The target is a 2-hydroxychromene-2-carboxylate isomerase from an unclassified Anderseniella. Its site combines a helical face rich in long, charged side chains with a neighboring loop, and the binder is a nanobody (VHH).

Target sequence: MTSSELEFWFDFASPYAYVSAGRLEDWMNSAGINVRWMPFLLGPVFQKHGWSTSPFNLYPLKGRYMWRDVERLCKRHNLDFNPPDEFPQHVLLATRVAMVGRDEDWLPAFCGRVFHKEFGLGQDISGKQTVLDVLEGLVDNPASWVKHAVTANNKKALVERGVEAEQKGIFGAPTFITPDGELFWGDDRLEQAIEWVMRRR

Starting nanobody: EVQLVESGGGLVQAGGSLRLSCAASGSTEPPLFKRWYRQAPGKQRELVASISFSGRTYYVDSVKGRFTISRDNAENTLYLQMNSLKPEDTAVYYCWDNYNLGSRSNYWGQGTQVTVSS

Modelled complex:
Amino acid sequence: MTSSELEFWFDFASPYAYVSAGRLEDWMNSAGINVRWMPFLLGPVFQKHGWSTSPFNLYPLKGRYMWRDVERLCKRHNLDFNPPDEFPQHVLLATRVAMVGRDEDWLPAFCGRVFHKEFGLGQDISGKQTVLDVLEGLVDNPASWVKHAVTANNKKALVERGVEAEQKGIFGAPTFITPDGELFWGDDRLEQAIEWVMRRR
Amino acid sequence: EVQLVESGGGLVQAGGSLRLSCAASGSTEPPLFKRWYRQAPGKQRELVASISFSGRTYYVDSVKGRFTISRDNAENTLYLQMNSLKPEDTAVYYCWDNYNLGSRSNYWGQGTQVTVSS
Repeated sequence: MTSSELEFWFDFASPYAYVSAGRLEDWMNSAGINVRWMPFLLGPVFQKHGWSTSPFNLYPLKGRYMWRDVERLCKRHNLDFNPPDEFPQHVLLATRVAMVGRDEDWLPAFCGRVFHKEFGLGQDISGKQTVLDVLEGLVDNPASWVKHAVTANNKKALVERGVEAEQKGIFGAPTFITPDGELFWGDDRLEQAIEWVMRRR
Repeated sequence: EVQLVESGGGLVQAGGSLRLSCAASGSTEPPLFKRWYRQAPGKQRELVASISFSGRTYYVDSVKGRFTISRDNAENTLYLQMNSLKPEDTAVYYCWDNYNLGSRSNYWGQGTQVTVSS
């Protein structure tokens, strides 16, 4: 439907998705590219591949490297970096709100604020109050949006988003999918995804 | 095994200063994050300040401008300079080291008491 947009597939539990989320606006403005924010959950993807937890936790040396890498990226892009003392966070409610708001103008601001509270300020984003606080000032009735986020229809929509991710070959976050279907995995591929879109305008 | 030992706590009058230290042993590499937490009587433990491997700092609003966190990666030591102390800063102060976020590579000190008299 909106095939002219770069799709940004993200899971709120992903530190690399935080880096991308925090720097996408600059690219949107400078390159004139529309971005569609695609919330999904990596948990089911990890289970399908036989993983019991995040790659950050499965391989201690690689996990330590990845956290240093995220810190360097945050410094490079002038992003705050004070992650919470528990990882991964329970992101289900925040993701459901992003899903129910998937077609709303406030979605990028909501996602950016959730990511910032989580990885920039080290706050627990698993609770209803944090999500309500983020929605305050973005929408007229935060409680109503949270109520709609937990309806059976929206829960089903999020499950279907996970099926869509699988069908598109998504195996991690962030993932960028161009209007012509090219898949770029990782924050370090954001510029390449943008170049791909620009060359094919 | 990583062990953390806090020192430098004590009794101080309001407006005074203290410098906390936390020495770590049992690790061959510095942690990714070092933090100070505090717990006042009857309250939950709360974050006070955090410092990353590269020296980036974070402070809660109630201590911003009064407290300074620092670390020495070569000595695996954490510091907290506390100036302009207030009675509400009275708490047990804990250091915390993390070597991989989200894993059980979190280590806590036993705490040092800071008491600020009015």

Numbering runs sequentially along each chain rather than following an antibody scheme. The target's helical face includes R64, W67, R68, E71, R72 and K75, and its loop includes F81, N82 and P83. All structures and binding effects here are model predictions, so experiments might show something different. Each variant mutates the nanobody and is compared with the baseline, the best design so far.

## Variant 1: L32F

Problem: What happens when a CDR1 leucine becomes aromatic?

Solution: L32F is disfavored by the calculation. Leucine rests against target R64, W67 and R68, whereas the variant cannot be placed reliably. A larger, rigid ring may fit poorly among those side chains.

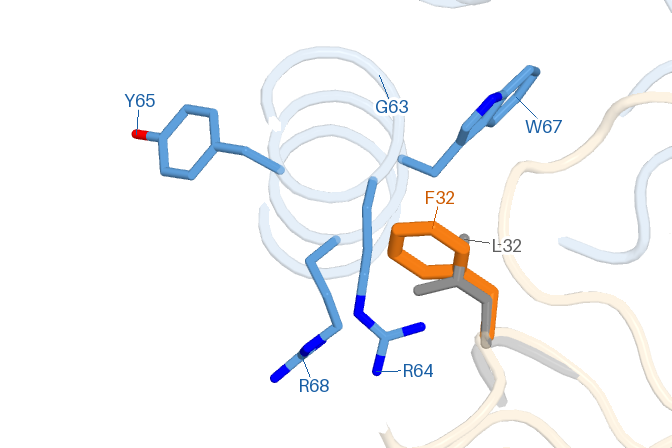
L32F laid onto the earlier pose, with the old side chain gray, the new one orange and target residues, including R64, W67 and R68, blue. The close-ups each come from a single predicted structure, whose polar contacts are dashed; the description keeps to bonds found in a majority of the models.

## Variant 2: F53H

Problem: Can histidine stand in for phenylalanine in CDR2?

Solution: The calculation disfavors F53H. Phenylalanine lies against target R68, and the histidine variant's pose is uncertain. The smaller, more polar ring is probably a poorer partner for arginine's flat, charged end.

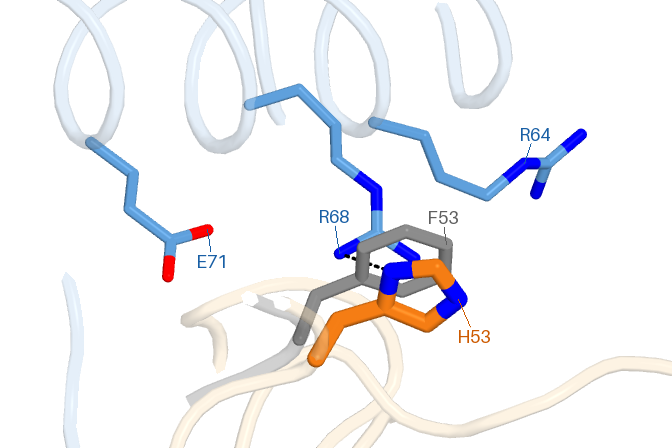
F53H with target R64, R68 and E71.

## Variant 3: G102T

Problem: What follows from giving a CDR3 glycine a side chain?

Solution: G102T is favored and joins the baseline. Glycine only grazes target N57 and F87, while threonine sits against target N57 and hydrogen-bonds to target W67. Its methyl and hydroxyl groups plausibly suit this partly polar surface.

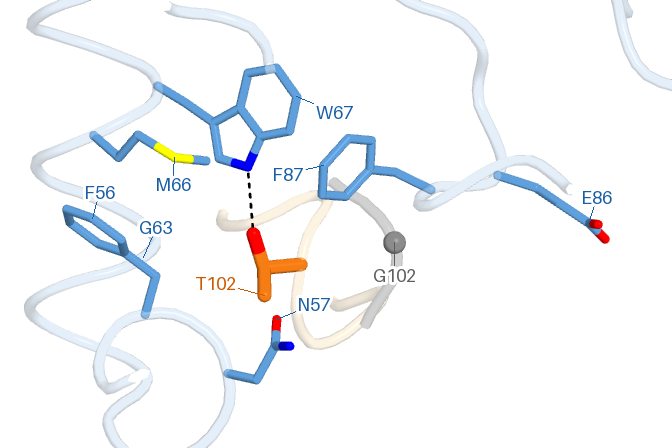
G102T with target N57, W67 and F87.

## Variant 4: Y58T

Problem: Can a smaller hydroxyl-bearing residue replace this CDR2 tyrosine?

Solution: Y58T is strongly disfavored. Tyrosine leans on target N82 and L121, and no dependable pose emerges with threonine. The short side chain probably cannot span the same surface.

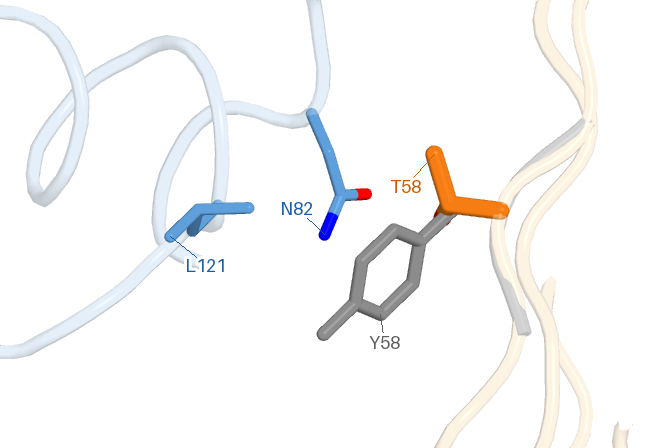
Y58T laid onto the earlier pose, with target N82 and L121.

## Variant 5: F33I

Problem: How does a branched hydrophobic residue compare with a ring in CDR1?

Solution: The calculation strongly disfavors F33I. Phenylalanine nestles against F81 and P83 in the target loop, but the variant's placement is unresolved. Aromatic rings pair well with both proline and other aromatics, so hydrophobicity alone may be insufficient.

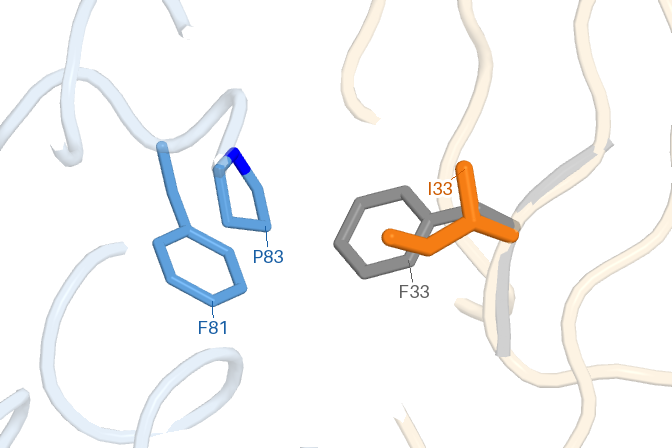
F33I laid onto the earlier pose, with target F81 and P83.

## Variant 6: R56I/S103K

Problem: What if CDR2 loses a positive charge while CDR3 gains one?

Solution: R56I/S103K is favored, and both mutations carry forward. At binder position 56, arginine's hydrogen bond to the backbone of target L79 gives way to isoleucine packing against target K75 and F81. Binder S103 has no persistent contact, whereas lysine lies along target E86 and forms a salt bridge with it. The backbone of binder S54 also gains a hydrogen bond to target K75. Nonpolar packing and charge pairing could both help, but their effects cannot be separated.

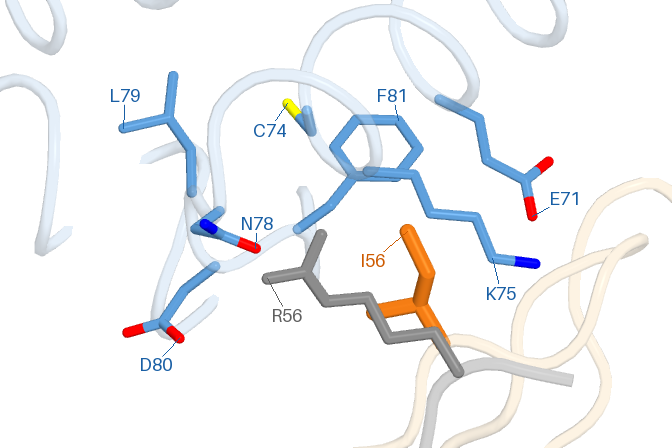
R56I with target K75, L79 and F81.

## Variant 7: E29T/F53Q

Problem: How do neutral polar residues fare in place of a CDR1 acid and a CDR2 ring?

Solution: E29T/F53Q is strongly disfavored. Binder E29 packs against target R64 and forms a salt bridge with it, while threonine hardly reaches it. Glutamine at binder position 53 still meets target R68, with a backbone hydrogen bond to target E71. Losing the charge pair, the ring or both may be responsible.

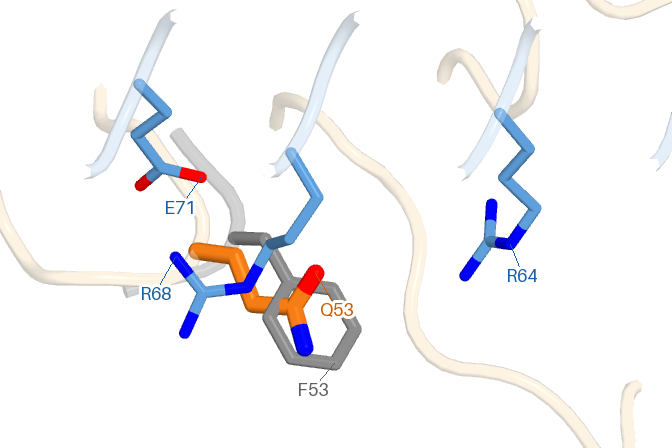
F53Q with target R64, R68 and E71.

## Variant 8: P31N

Problem: What does exchanging a CDR1 proline for asparagine do?

Solution: The calculation strongly disfavors P31N. Proline merely brushes target R64, and the variant has no trustworthy pose, so direct contacts do not explain the result. Proline's restricted backbone may hold CDR1 in shape.

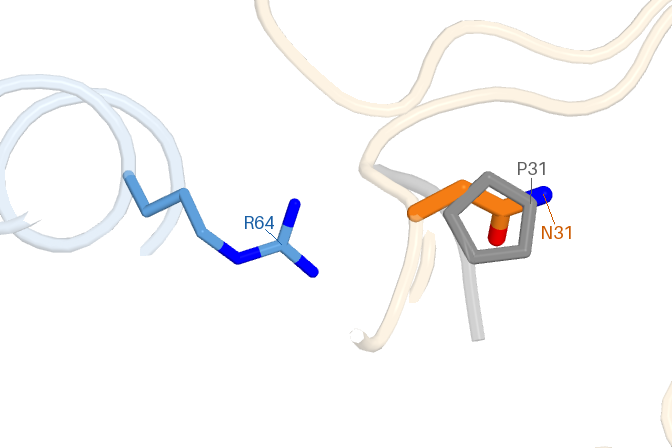
P31N laid onto the earlier pose, with target R64.

## Variant 9: R35S

Problem: Can serine take over the hydrogen bonding of a CDR1 arginine?

Solution: R35S is strongly disfavored. Arginine hydrogen-bonds to target N82 and the backbone of target P83. The variant cannot be positioned with confidence, and serine is probably too short to reach these partners.

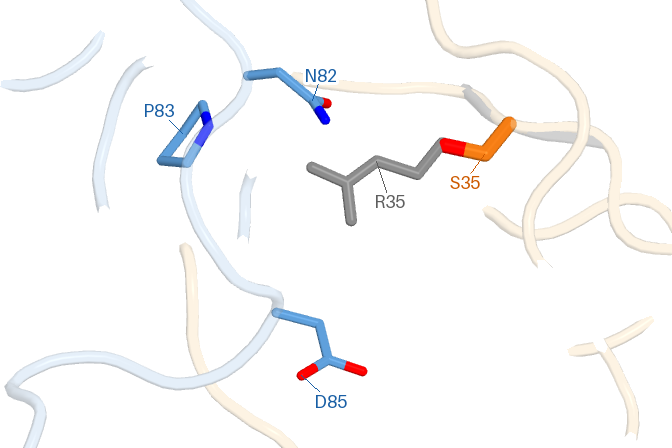
R35S laid onto the earlier pose, with target N82, P83 and D85.

## Variant 10: P31T

Problem: How does branched threonine compare with proline in CDR1?

Solution: P31T is disfavored by the calculation. Proline's faint contact with target R64 disappears. Elsewhere, binder Y99 loses its backbone hydrogen bond to target R64, while binder N100 gains one to target W67. These shifts suggest that the proline also influences how CDR3 sits.

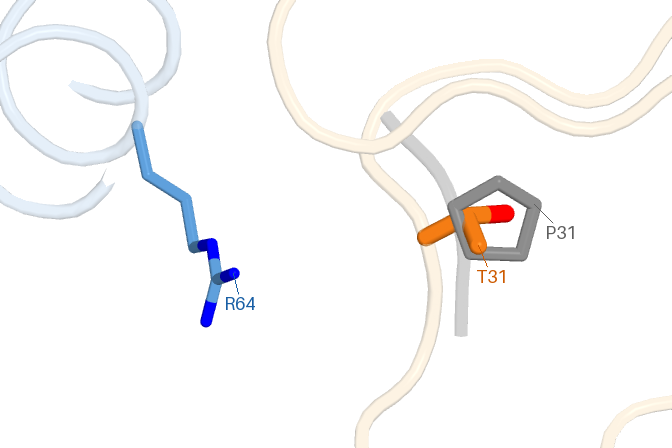
P31T with target R64.

## Variant 11: R35Y

Problem: What if a large polar aromatic replaces the CDR1 arginine?

Solution: The calculation strongly disfavors R35Y. Arginine's hydrogen bonds to target N82 and the P83 backbone give way to an uncertain pose. Taken with serine, this suggests a need for arginine's flexible reach and donor groups, which bulk cannot supply.

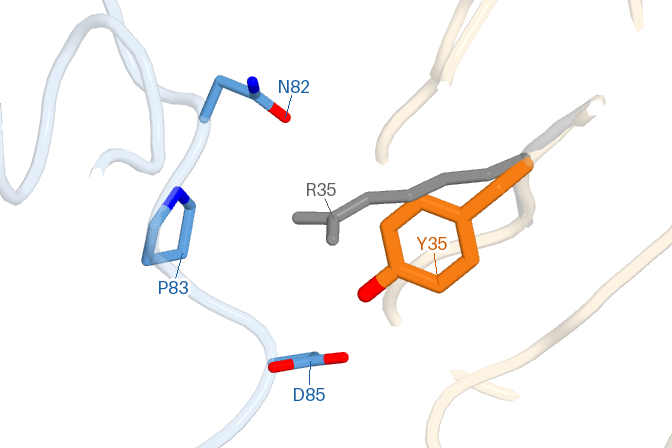
R35Y laid onto the earlier pose, with target N82, P83 and D85.

## Variant 12: I56P/Y99E

Problem: What comes of a proline in CDR2 together with an acid in CDR3?

Solution: I56P/Y99E is strongly disfavored. Isoleucine covers target K75 and F81, while proline only skims target E71. Nearby, binder S52 stops packing against target E71, and binder S54 loses its backbone hydrogen bonds to target E71 and K75.

Binder position 99 keeps its backbone hydrogen bond to target R64. Binder N100 and N106 gain hydrogen bonds to the backbones of target R64 and D85, respectively, and binder L101 gains packing against target D85. A distorted CDR2 may outweigh those gains, though neither mutation is tested alone.

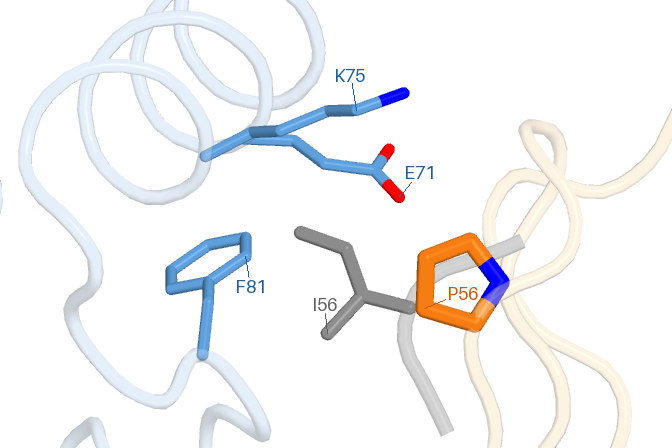
I56P with target E71, K75 and F81.

## Variant 13: S54L

Problem: What happens when a hydrogen-bonding CDR2 serine becomes nonpolar?

Solution: The calculation favors S54L, which enters the baseline. Serine's side-chain hydrogen bond to target E71 is lost, but the backbone bonds to target E71 and K75 remain. Leucine adds packing against target E71, R72 and K75. These charged residues have long carbon stems, which probably offer it a nonpolar resting place.

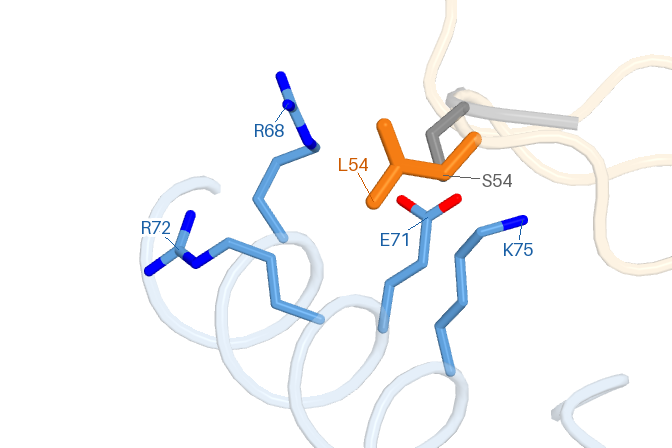
S54L with target E71, R72 and K75.

## Variant 14: E29Y/S52H

Problem: How do rings fare in place of the CDR1 glutamate and a CDR2 serine?

Solution: E29Y/S52H is strongly disfavored. In the baseline, binder E29 forms a salt bridge with target R64, and binder S52 touches and hydrogen-bonds to target E71. The variant yields no reliable pose. Lost charge pairing and crowding by histidine are both possible causes.

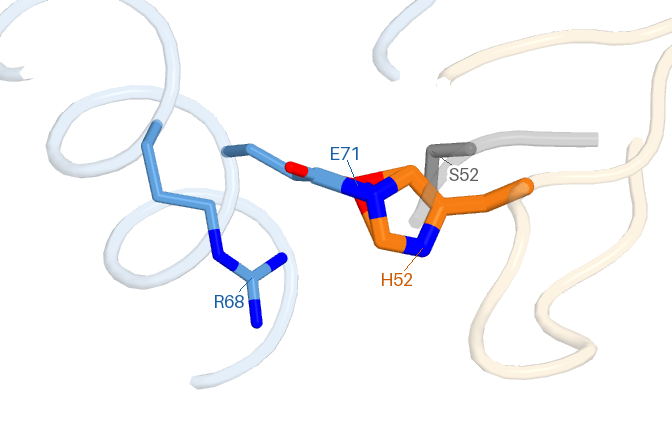
S52H with target R68 and E71.

## Variant 15: F53L

Problem: Can leucine do the job of the CDR2 phenylalanine?

Solution: F53L is disfavored. Both residues lie against target R68 and make a backbone hydrogen bond to target E71, so the contacts leave the difference unexplained. A cation–π interaction between phenylalanine and arginine would fit this result and those with histidine and glutamine.

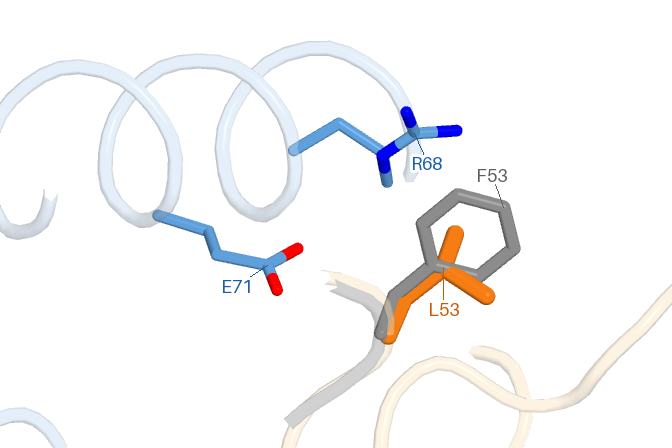
F53L with target R68 and E71.

## Variant 16: L54N

Problem: How does a polar residue of similar shape compare with the CDR2 leucine?

Solution: The calculation disfavors L54N. Asparagine retains the backbone hydrogen bonds to target E71 and K75 and still rests on E71, but packing against target R72 and K75 is lost. As with serine, a polar side chain seems less suited to their carbon stems.

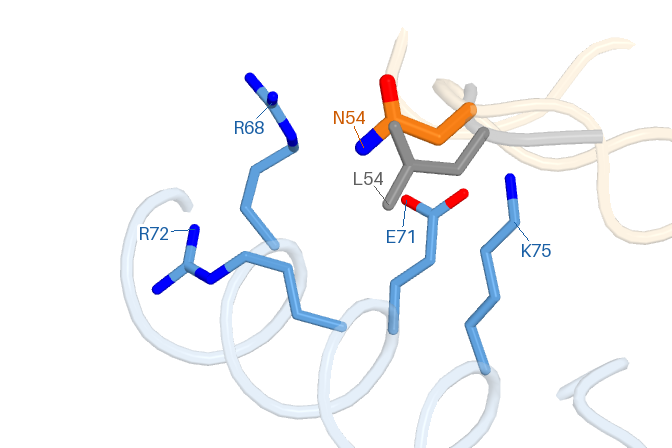
L54N with target E71, R72 and K75.

## Variant 17: S52R

Problem: What does a positive charge in CDR2 do beside target E71?

Solution: S52R is strongly disfavored. Serine tucks against target E71 and hydrogen-bonds to it, while the arginine variant has no clear placement. Limited room may outweigh charge attraction, consistent with the variant containing S52H.

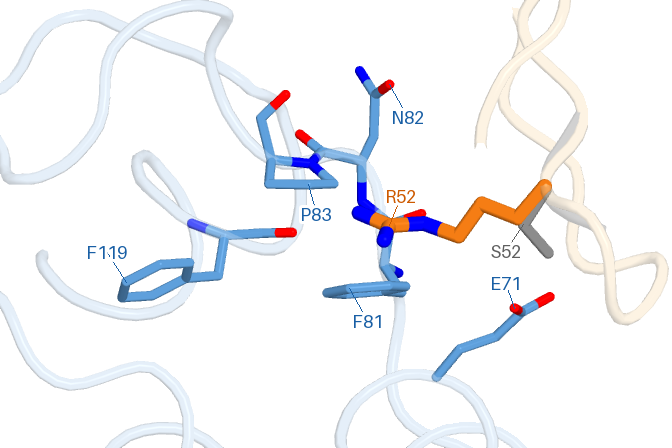
S52R laid onto the earlier pose, with target E71, F81, N82 and P83.

## The resulting design

The best design is variant 13, carrying S54L/R56I/G102T/S103K. The calculation strongly favors it over the start, and its predicted interface is moderately confident.

Final nanobody: EVQLVESGGGLVQAGGSLRLSCAASGSTEPPLFKRWYRQAPGKQRELVASISFLGITYYVDSVKGRFTISRDNAENTLYLQMNSLKPEDTAVYYCWDNYNLTKRSNYWGQGTQVTVSS

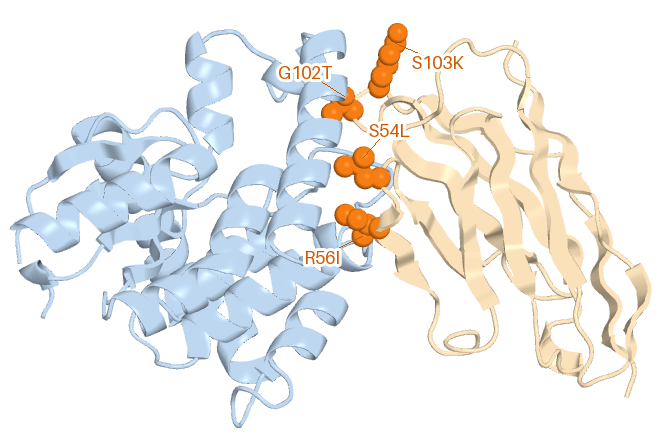
The final complex, with the target pale blue, the binder pale orange and side chains that differ from the start as orange spheres.

## What the target wants

Along the target helix, the predictions favor an acidic binder E29 facing target R64, an aliphatic L32 beside target W67, an aromatic F53 on target R68 and a small, polar S52 at target E71. They also favor nonpolar binder L54 and I56 around target K75, despite its charge. At the target loop, they favor the rings of binder F33 and Y58 and the long hydrogen-bond donor R35.

In CDR3, the favored design carries T102 and K103, although neither is among the final model's main contacts. The evidence for binder E29, I56 and K103 comes only from paired mutations.

For predicted binding, avoid bulk at binder position 52, replacement of P31 or R35, and loss of the large rings at positions 33, 53 and 58.